# Side-chain swaps in an antibody Fv directed at the ribonuclease D HRDC domain

The target is the HRDC domain of ribonuclease D from Gluconacetobacter diazotrophicus.

Target sequence: NRRMLGVLRAITAWREREAQRVNVPRQRLLKDESLLEIAATAPADVDALARIRGVSRGFAEGKSGTGILEAVAAARALPDGA

Starting Fv, with heavy (H:) and light (L:) chains each numbered sequentially: VH: QVQLQESGPGLVKPSETLSLTCTVSGFIVSDYGLHWVRQAPGKGLEWLGVIFNAGNTYYNTPFTSRLTISVDTSKNQFSLKLSSVTAADTAVYYCARSPNVAFDHWGQGTLVTVSS VL: EIVLTQSPDFQSVTPKEKVTITCRASQSIGRSLHWYQQKPDQSPKLLIKHAKTLVSGIPSRFSGSGSGTDFTLTINSLEAEDAATYYCQQHRGIPFTFGQGTKLEIK

Predicted complex (target, then binder):
Amino acid sequence: NRRMLGVLRAITAWREREAQRVNVPRQRLLKDESLLEIAATAPADVDALARIRGVSRGFAEGKSGTGILEAVAAARALPDGA
Amino acid sequence: QVQLQESGPGLVKPSETLSLTCTVSGFIVSDYGLHWVRQAPGKGLEWLGVIFNAGNTYYNTPFTSRLTISVDTSKNQFSLKLSSVTAADTAVYYCARSPNVAFDHWGQGTLVTVSS
Amino acid sequence: EIVLTQSPDFQSVTPKEKVTITCRASQSIGRSLHWYQQKPDQSPKLLIKHAKTLVSGIPSRFSGSGSGTDFTLTINSLEAEDAATYYCQQHRGIPFTFGQGTKLEIK
Repeated sequence: NRRMLGVLRAITAWREREAQRVNVPRQRLLKDESLLEIAATAPADVDALARIRGVSRGFAEGKSGTGILEAVAAARALPDGA
Repeated sequence: QVQLQESGPGLVKPSETLSLTCTVSGFIVSDYGLHWVRQAPGKGLEWLGVIFNAGNTYYNTPFTSRLTISVDTSKNQFSLKLSSVTAADTAVYYCARSPNVAFDHWGQGTLVTVSS
Repeated sequence: EIVLTQSPDFQSVTPKEKVTITCRASQSIGRSLHWYQQKPDQSPKLLIKHAKTLVSGIPSRFSGSGSGTDFTLTINSLEAEDAATYYCQQHRGIPFTFGQGTKLEIK
């Protein structure tokens, strides 16, 4: 499931970078369960992202949601980015 | 107060490289997707490419070999370089940011004319 | 790539009338669509995000609807200042694309 792995890779990298930048544990920023559900469903907009368990609308509308939606947009492009 | 401002030469010779800088204030460049969009005189909007907040870049298909988008976080700027320009590259160039992949703030635009 | 086709290309309208502009996507994009207004010699301005969400500061006479492939921008009672070109833009995936534009003029 290349699309799902692509999304998973991208949002895992985002979570690690963001957790480091704001100095919080990665699970407090976004739980593994929510991260896996995002990779599986590949939400393309704020509404879809906010429906993921553990994702508030505020989180989805903020810069965290921006990073996730950007990762999903990139993964949905061609079968492989480079 | 969020602001973006394009700067660079208004005239570029064919075959040379078009180089523009977008200077921003009111936000940190690394927190948003940063895009370039252009509009040829009398024509519609054309998305050129993006550098996402993770640092990866994506370019619209016709530009993949000629376009570079980069960011300078220390100056709160990002830039466009478009190589091997022709008259078809004459356009108003806009920089824009995207929270949630929506272009909520745009620069004023700068006209670049490609002419001998 | 996802192609967006707007209709009409041009419309001459009378103030106070209801105006409807459509945008059709070449494949389903859910609600991953934004609308922009561009007045002559100005930068585009975001009006509606995610198909239906009115951006803060935009007059309530503007509304958006639709999902999937068919989307509509509605101006409920046209004002003279609404003369502009309107663009839809999809954000489902890269490359991001715009519709060709719909120009509204006042009669």

Every structure and binding effect described here is a computational prediction, and none comes from an experiment.

## Design 1: H:p.Phe52Tyr, L:p.Ser32Arg and L:p.His50Arg

Together, these swaps greatly reduce predicted binding, and the starting Fv remains the current lead. In that Fv, H:Phe52 (CDR-H2) rests against target Glu70, L:Ser32 (CDR-L1) hydrogen-bonds to the backbone of target Ala44, and L:His50 (CDR-L2) contacts target Val46. The variant cannot be placed reliably on the target, so its contacts offer no explanation.

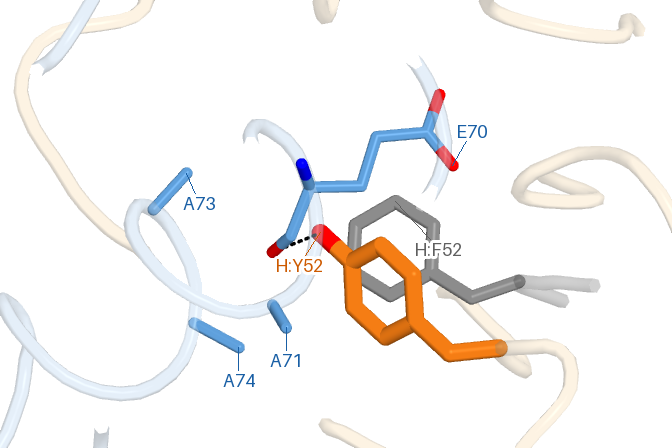
H:p.Phe52Tyr is shown with the old side chain in gray, the new one in orange, and target Glu70, Ala71, Ala73 and Ala74 in blue. Here and below, any dashes link polar atoms that lie close in one sampled model; the text goes by what most predictions agree on, which may be fewer bonds.

## Design 2: H:p.Asn100Gly

With glycine at this CDR-H3 position, predicted binding is essentially unchanged, and the swap is not kept. H:Asn100 lies against target Val46 and Glu61 and hydrogen-bonds to target Thr66 and the Glu61 backbone. Glycine preserves only the bond from its own backbone to Thr66, suggesting that the asparagine side chain brings little net benefit.

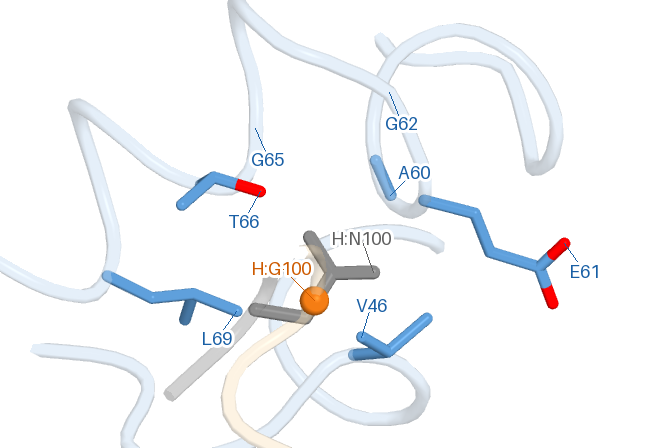
H:p.Asn100Gly is shown near target Val46, Glu61 and Thr66.

## Design 3: L:p.Ser32Ala

Alanine is predicted to improve binding, and this design becomes the current lead. The serine's hydrogen bond to the target Ala44 backbone gives way to faint contact with Ala44 and Asp45 in a target loop, while L:His50 gains packing against Asp45. A hydroxyl must shed water to enter an interface, and its bond here may not repay that cost.

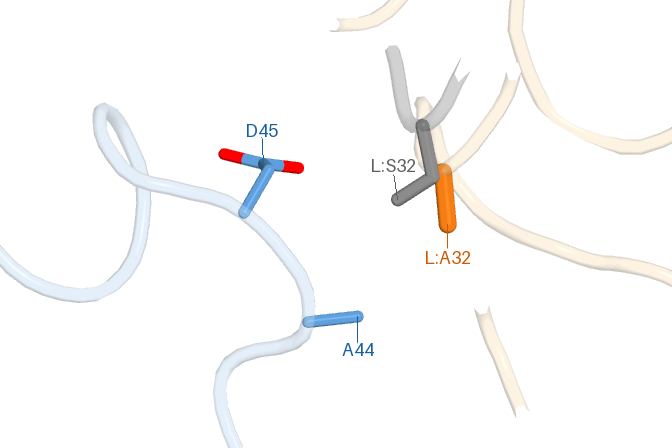
L:p.Ser32Ala appears beside target Ala44 and Asp45.

## Design 4: L:p.Arg92Phe

Predicted affinity probably falls with this CDR-L3 swap, so the current lead stands. L:Arg92 lies against target Arg76, bringing like charges together. Phenylalanine keeps the packing without the repulsion and bonds to Arg76 through its backbone. However, H:Asn100 loses its contacts with target Glu61 and its backbone bond to target Thr66, so changes elsewhere may offset the local relief.

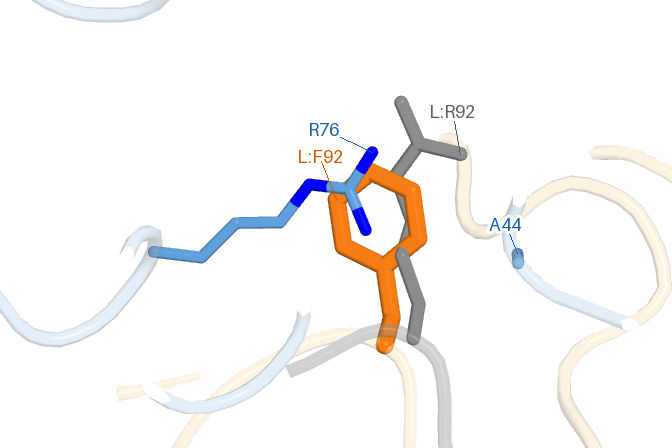
L:p.Arg92Phe is drawn with target Ala44 and Arg76.

## Design 5: H:p.Val101Leu and L:p.Arg92Phe

This pair scores far above the current lead, and both swaps are carried forward. In CDR-H3, H:Val101 contacts target Leu69, whereas the longer leucine reaches both Leu69 and Glu70 on the target helix. L:Phe92 keeps the arginine's contact with target Arg76 and adds target Ala44.

Design 4 tests the same phenylalanine in the same background without benefit, so the gain points to leucine, alone or in cooperation with it. The extra carbon plausibly fills space that valine leaves open.

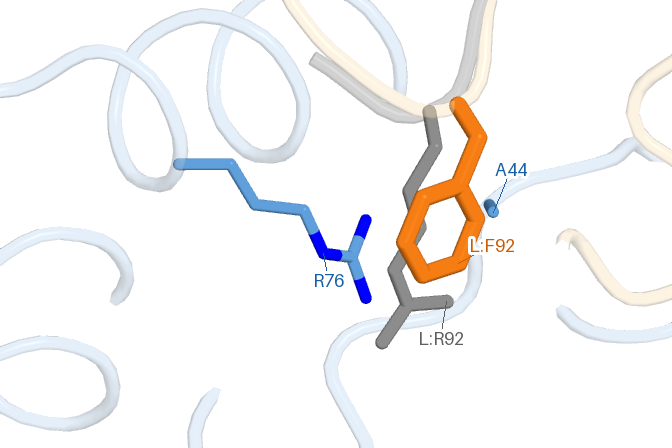
L:p.Arg92Phe is shown next to target Ala44 and Arg76.

## Design 6: H:p.Asn53Thr

Predicted affinity rises slightly with threonine in CDR-H2, making this the current lead. Both residues hydrogen-bond to target Glu70 through backbone and side chain, but threonine also packs against it. Its compact, branched shape may add a closer fit while preserving the polar interactions.

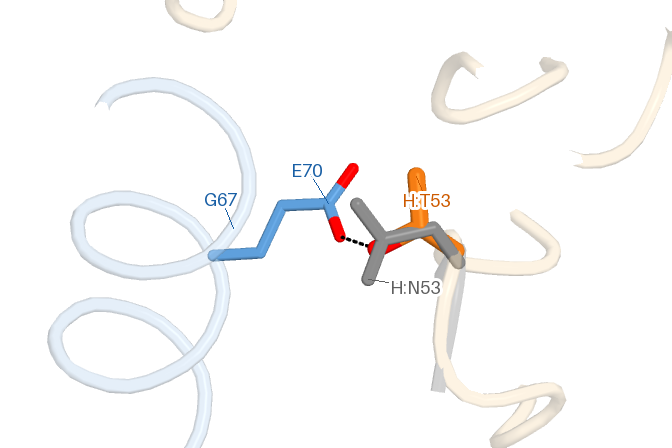
H:p.Asn53Thr appears with target Gly67 and Glu70.

## Design 7: L:p.Thr53Gln

Glutamine in CDR-L2 leaves predicted binding about the same and is not adopted. L:Thr53 has no persistent contact with the target, and the longer glutamine only grazes target Arg57 and Glu61. The position seems too peripheral for this swap to matter.

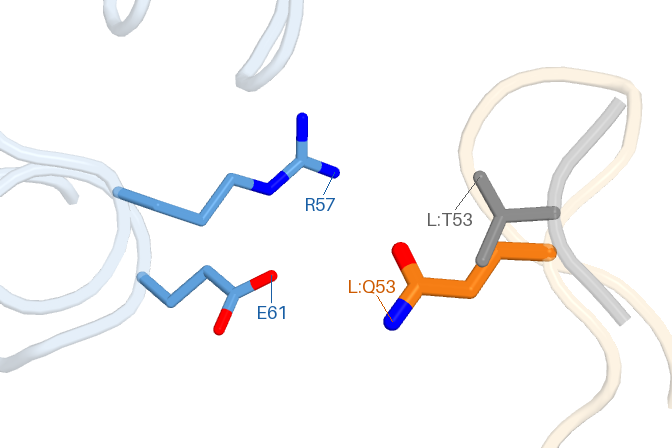
L:p.Thr53Gln is drawn with target Arg57 and Glu61.

## Design 8: H:p.Thr57Ile and H:p.Asn100His

The pair scores about level with the current lead, which stays in place. Neither residue at H:57 in CDR-H2 engages the target steadily. H:His100 keeps the asparagine's contacts, adding packing against target Gly65 and Thr66 and hydrogen bonds to the backbone of target Glu61 and Gly62. Meanwhile, L:Arg31 loses its salt bridge to target Asp47, so gains and losses may cancel.

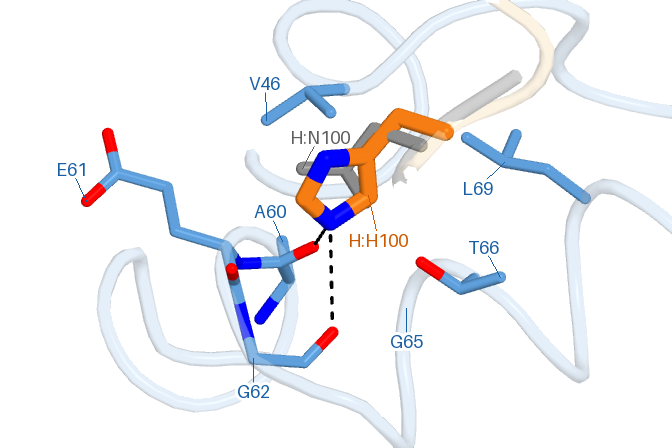
H:p.Asn100His is shown among target Val46, Ala60, Glu61, Gly62 and Thr66.

## Design 9: H:p.Phe52His, L:p.His91Leu and L:p.Phe92Glu

These swaps are predicted to impair binding severely, and none is retained. H:His52 keeps the contact with target Glu70 and also reaches target Trp14 and Gly67. In CDR-L3, L:Leu91 gives up histidine's bond to the target Ala44 backbone and only brushes target Ala73. L:Glu92 loses the Ala44 packing but forms salt bridges with target Arg3 and Arg76.

The Fv also shifts on the target, and H:Gly33 and H:Thr53 lose their hydrogen bonds to Glu70. The new charge pairs apparently cannot compensate, although no individual swap can be blamed.

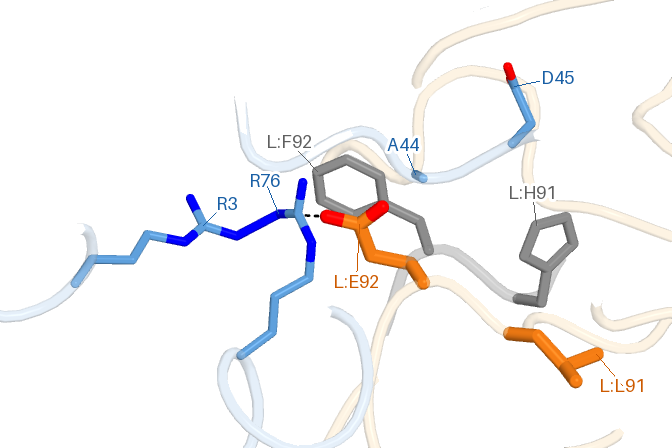
L:p.Phe92Glu and L:p.His91Leu appear with target Arg3, Ala44, Asp45 and Arg76.

## Design 10: H:p.Pro99Lys, H:p.Asn100His and L:p.His91Ser

Predicted binding is nearly unchanged by this combination, so the current lead holds. H:Pro99 in CDR-H3 only skims target Thr66, and lysine makes similarly weak contact there and with target Glu61. H:His100 again adds bonds to the target backbone at Glu61 and Gly62, while L:Ser91 loses histidine's bond to target Ala44. The swaps could be individually neutral or could offset one another.

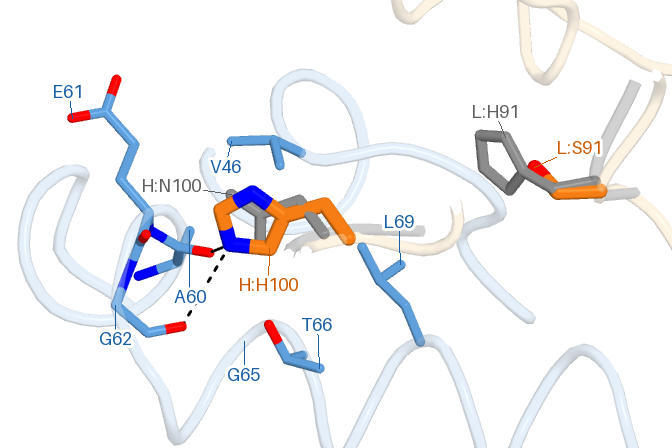
H:p.Asn100His and L:p.His91Ser are shown with target Val46, Glu61, Gly62, Thr66 and Leu69.

## Design 11: H:p.Phe52Asn

Predicted affinity falls sharply with asparagine, and the swap is discarded. Like phenylalanine, it lies against target Glu70, and it even adds a hydrogen bond. Yet H:Gly33 and H:Thr53 lose their own bonds to that glutamate. A reasonable inference is that the nonpolar ring helps seat the heavy-chain loops around Glu70 in a way that a small amide cannot.

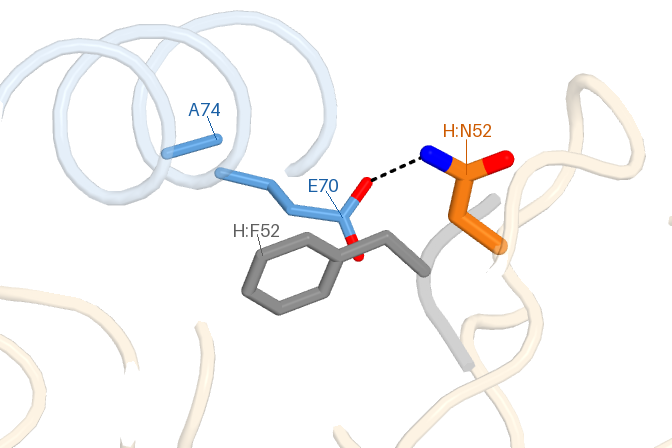
H:p.Phe52Asn is drawn beside target Glu70 and Ala74.

## Design 12: H:p.Asn100Gly

In this later background, glycine again has no clear effect on predicted affinity and is left out. Packing against target Val46, Glu61 and Leu69 disappears, along with the side-chain hydrogen bonds to target Ala60 and Thr66. The backbone bond to Thr66 survives, as it does with histidine, which suggests that the loop's path matters more here than its side chain.

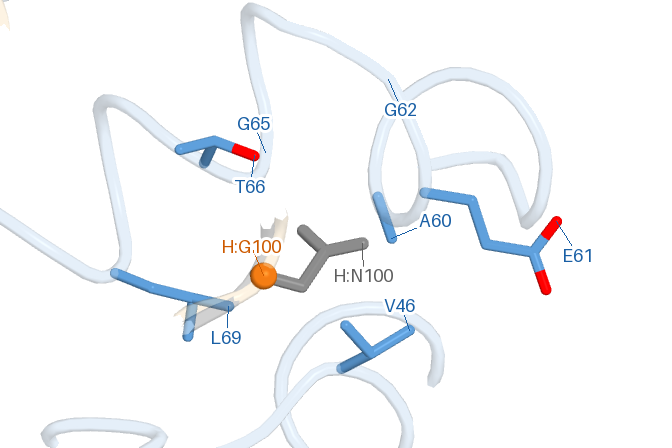
H:p.Asn100Gly appears among target Val46, Ala60, Glu61, Thr66 and Leu69.

## Design 13: H:p.Pro99Lys

On its own, lysine scores roughly the same as the current lead and is not carried forward. It makes only glancing contact with target Glu61 and Thr66, much as proline does with Thr66. No salt bridge forms with the glutamate, so the added positive charge seems to go unused.

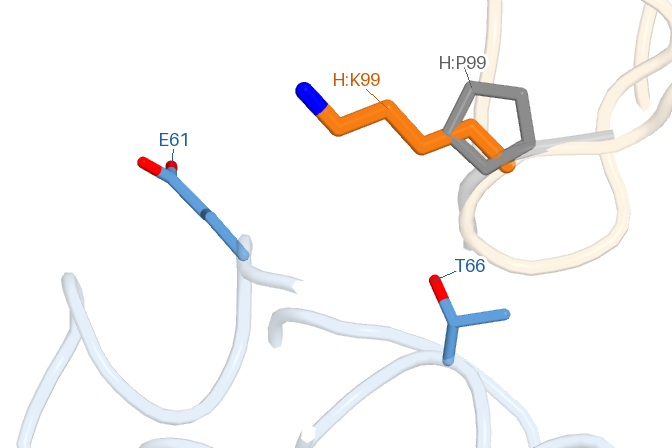
H:p.Pro99Lys is shown near target Glu61 and Thr66.

## Design 14: H:p.Leu101Asp

Aspartate is expected to reduce affinity greatly, so leucine stays. H:Leu101 fits against target Leu69 and Glu70, whereas aspartate makes no lasting target contact. A short, charged side chain is a poor partner for Leu69 and may be repelled by Glu70. Together with the valine comparison, this suggests that the site favors both hydrophobicity and reach.

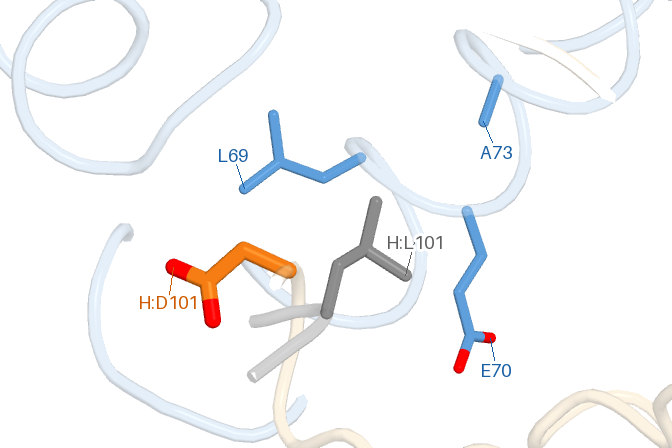
H:p.Leu101Asp is drawn with target Leu69, Glu70 and Ala73.

## Design 15: H:p.Asp31Glu and H:p.Phe52Tyr

This pair scores far below the current lead and is dropped. H:Glu31 in CDR-H1 preserves aspartate's packing and salt bridge with target Lys63, and H:Tyr52 still rests against target Glu70. Elsewhere, H:Thr53 loses its Glu70 packing and L:Arg31 its salt bridge to target Asp47, but the contacts do not readily explain so large a fall. Tyrosine, also present in design 1, is a suspect, though it is never tested alone.

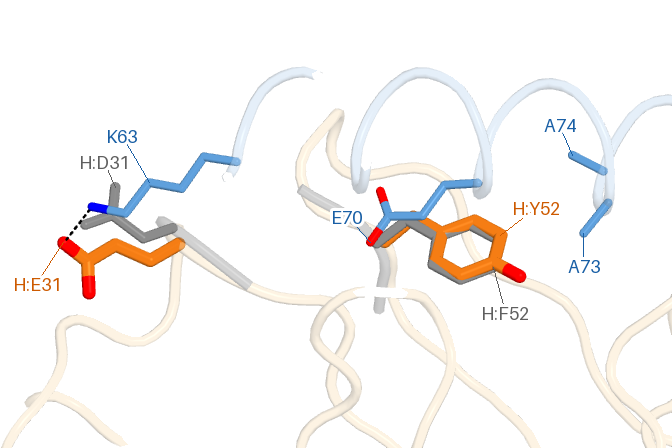
H:p.Phe52Tyr and H:p.Asp31Glu appear with target Lys63, Glu70, Ala73 and Ala74.

## Design 16: H:p.Asn100Thr, L:p.Phe92Lys and L:p.Ile94Val

Predicted binding is slightly improved, and all three swaps enter the current lead. H:Thr100 retains packing against target Val46 and Glu61 and the backbone bond to target Thr66, but lacks asparagine's side-chain bonds and its contact with target Leu69. L:Lys92 touches target Ala44 and Arg76 as phenylalanine does, although it returns a positive charge beside Arg76.

In the same CDR-L3 loop, L:Val94 keeps isoleucine's contact with target Ala77 and adds a backbone-to-backbone hydrogen bond with target Ala73. The small gain cannot be assigned to any one swap.

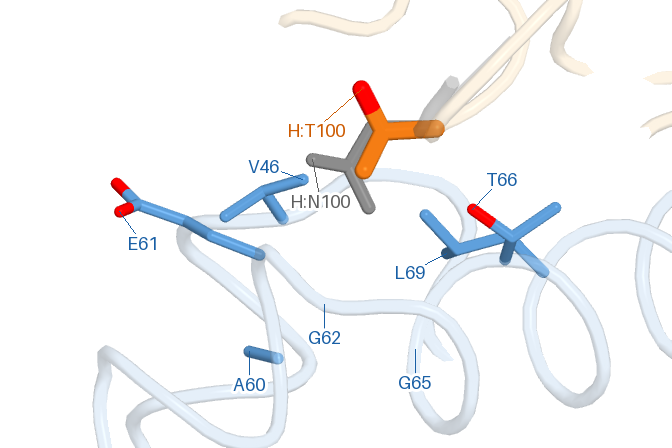
H:p.Asn100Thr is shown with target Val46, Glu61, Thr66 and Leu69.

## Design 17: L:p.Gln27Thr and L:p.His50Lys

Predicted affinity falls slightly with this pair, and neither swap is kept. Position L:27 in CDR-L1 makes no steady target contact with either side chain. L:Lys50 trades histidine's packing against target Val46 for contact with target Asp45 and a salt bridge to target Asp47, while approaching the like charge of target Arg57. L:Arg31 loses its hold on both aspartates, so the lysine may merely displace an existing partner.

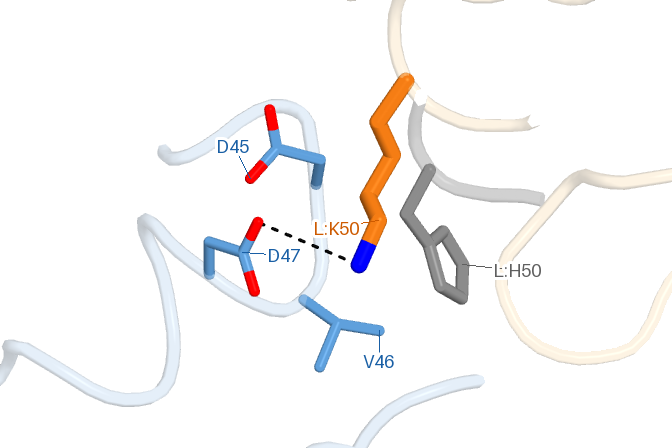
L:p.His50Lys is drawn beside target Asp45, Val46 and Asp47.

## Design 18: H:p.Asp31Gln

With glutamine, predicted binding is effectively unchanged, and the current lead is retained. Aspartate's packing and salt bridge with target Lys63 dwindle to a faint touch, while L:Lys92 gains a salt bridge to target Asp80. Either the Lys63 pairing contributes little or the new one makes up for it.

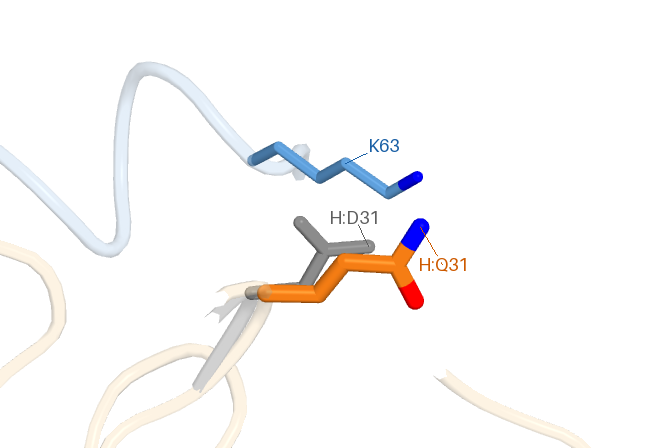
H:p.Asp31Gln appears next to target Lys63.

## The resulting Fv

Design 16 is the best overall, with predicted binding far above that of the starting Fv. Relative to the start, it carries H:p.Asn53Thr, H:p.Asn100Thr, H:p.Val101Leu, L:p.Ser32Ala, L:p.Arg92Lys and L:p.Ile94Val.

Final sequence: VH: QVQLQESGPGLVKPSETLSLTCTVSGFIVSDYGLHWVRQAPGKGLEWLGVIFTAGNTYYNTPFTSRLTISVDTSKNQFSLKLSSVTAADTAVYYCARSPTLAFDHWGQGTLVTVSS VL: EIVLTQSPDFQSVTPKEKVTITCRASQSIGRALHWYQQKPDQSPKLLIKHAKTLVSGIPSRFSGSGSGTDFTLTINSLEAEDAATYYCQQHKGVPFTFGQGTKLEIK

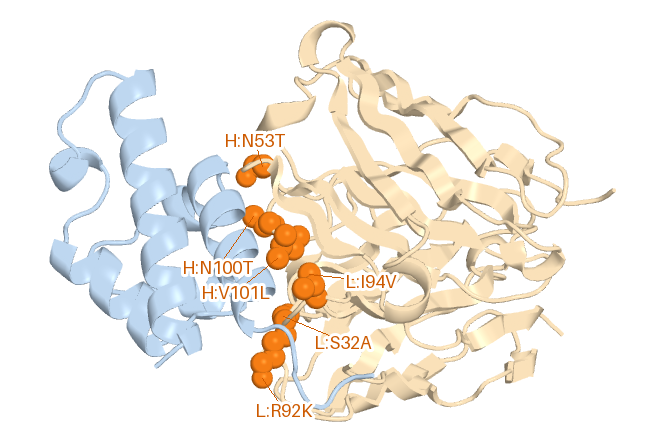
The whole final complex shows the target in pale blue and the binder in pale orange, with side chains that differ from the start as orange spheres.

## What this target wants from a binder

The predictions favor a close fit around target Leu69 and Glu70. That means a hydrophobic side chain with leucine's reach at H:101, phenylalanine at H:52, and hydrogen bonds to Glu70 from the H:Gly33 backbone and from H:53, where threonine has a slight edge.

On the light chain, they favor alanine over serine at L:32. In the best model, L:Arg31 pairs with target Asp47, L:His50 and L:His91 cover target Val46 and Asp45, and L:Val94 and L:Phe96 meet target Ala77 and Ala73. Position L:92 accommodates phenylalanine or lysine against target Arg76. Position H:100 tolerates varied residues that keep its backbone bond to target Thr66, and H:31, H:99 and L:53 also show some latitude.

The predictions argue most clearly against aspartate at H:101 and asparagine at H:52, and every design that replaces H:Phe52 scores far lower. They also give little reason to add hydrogen bonds or salt bridges at the expense of existing contacts, particularly those to target Glu70.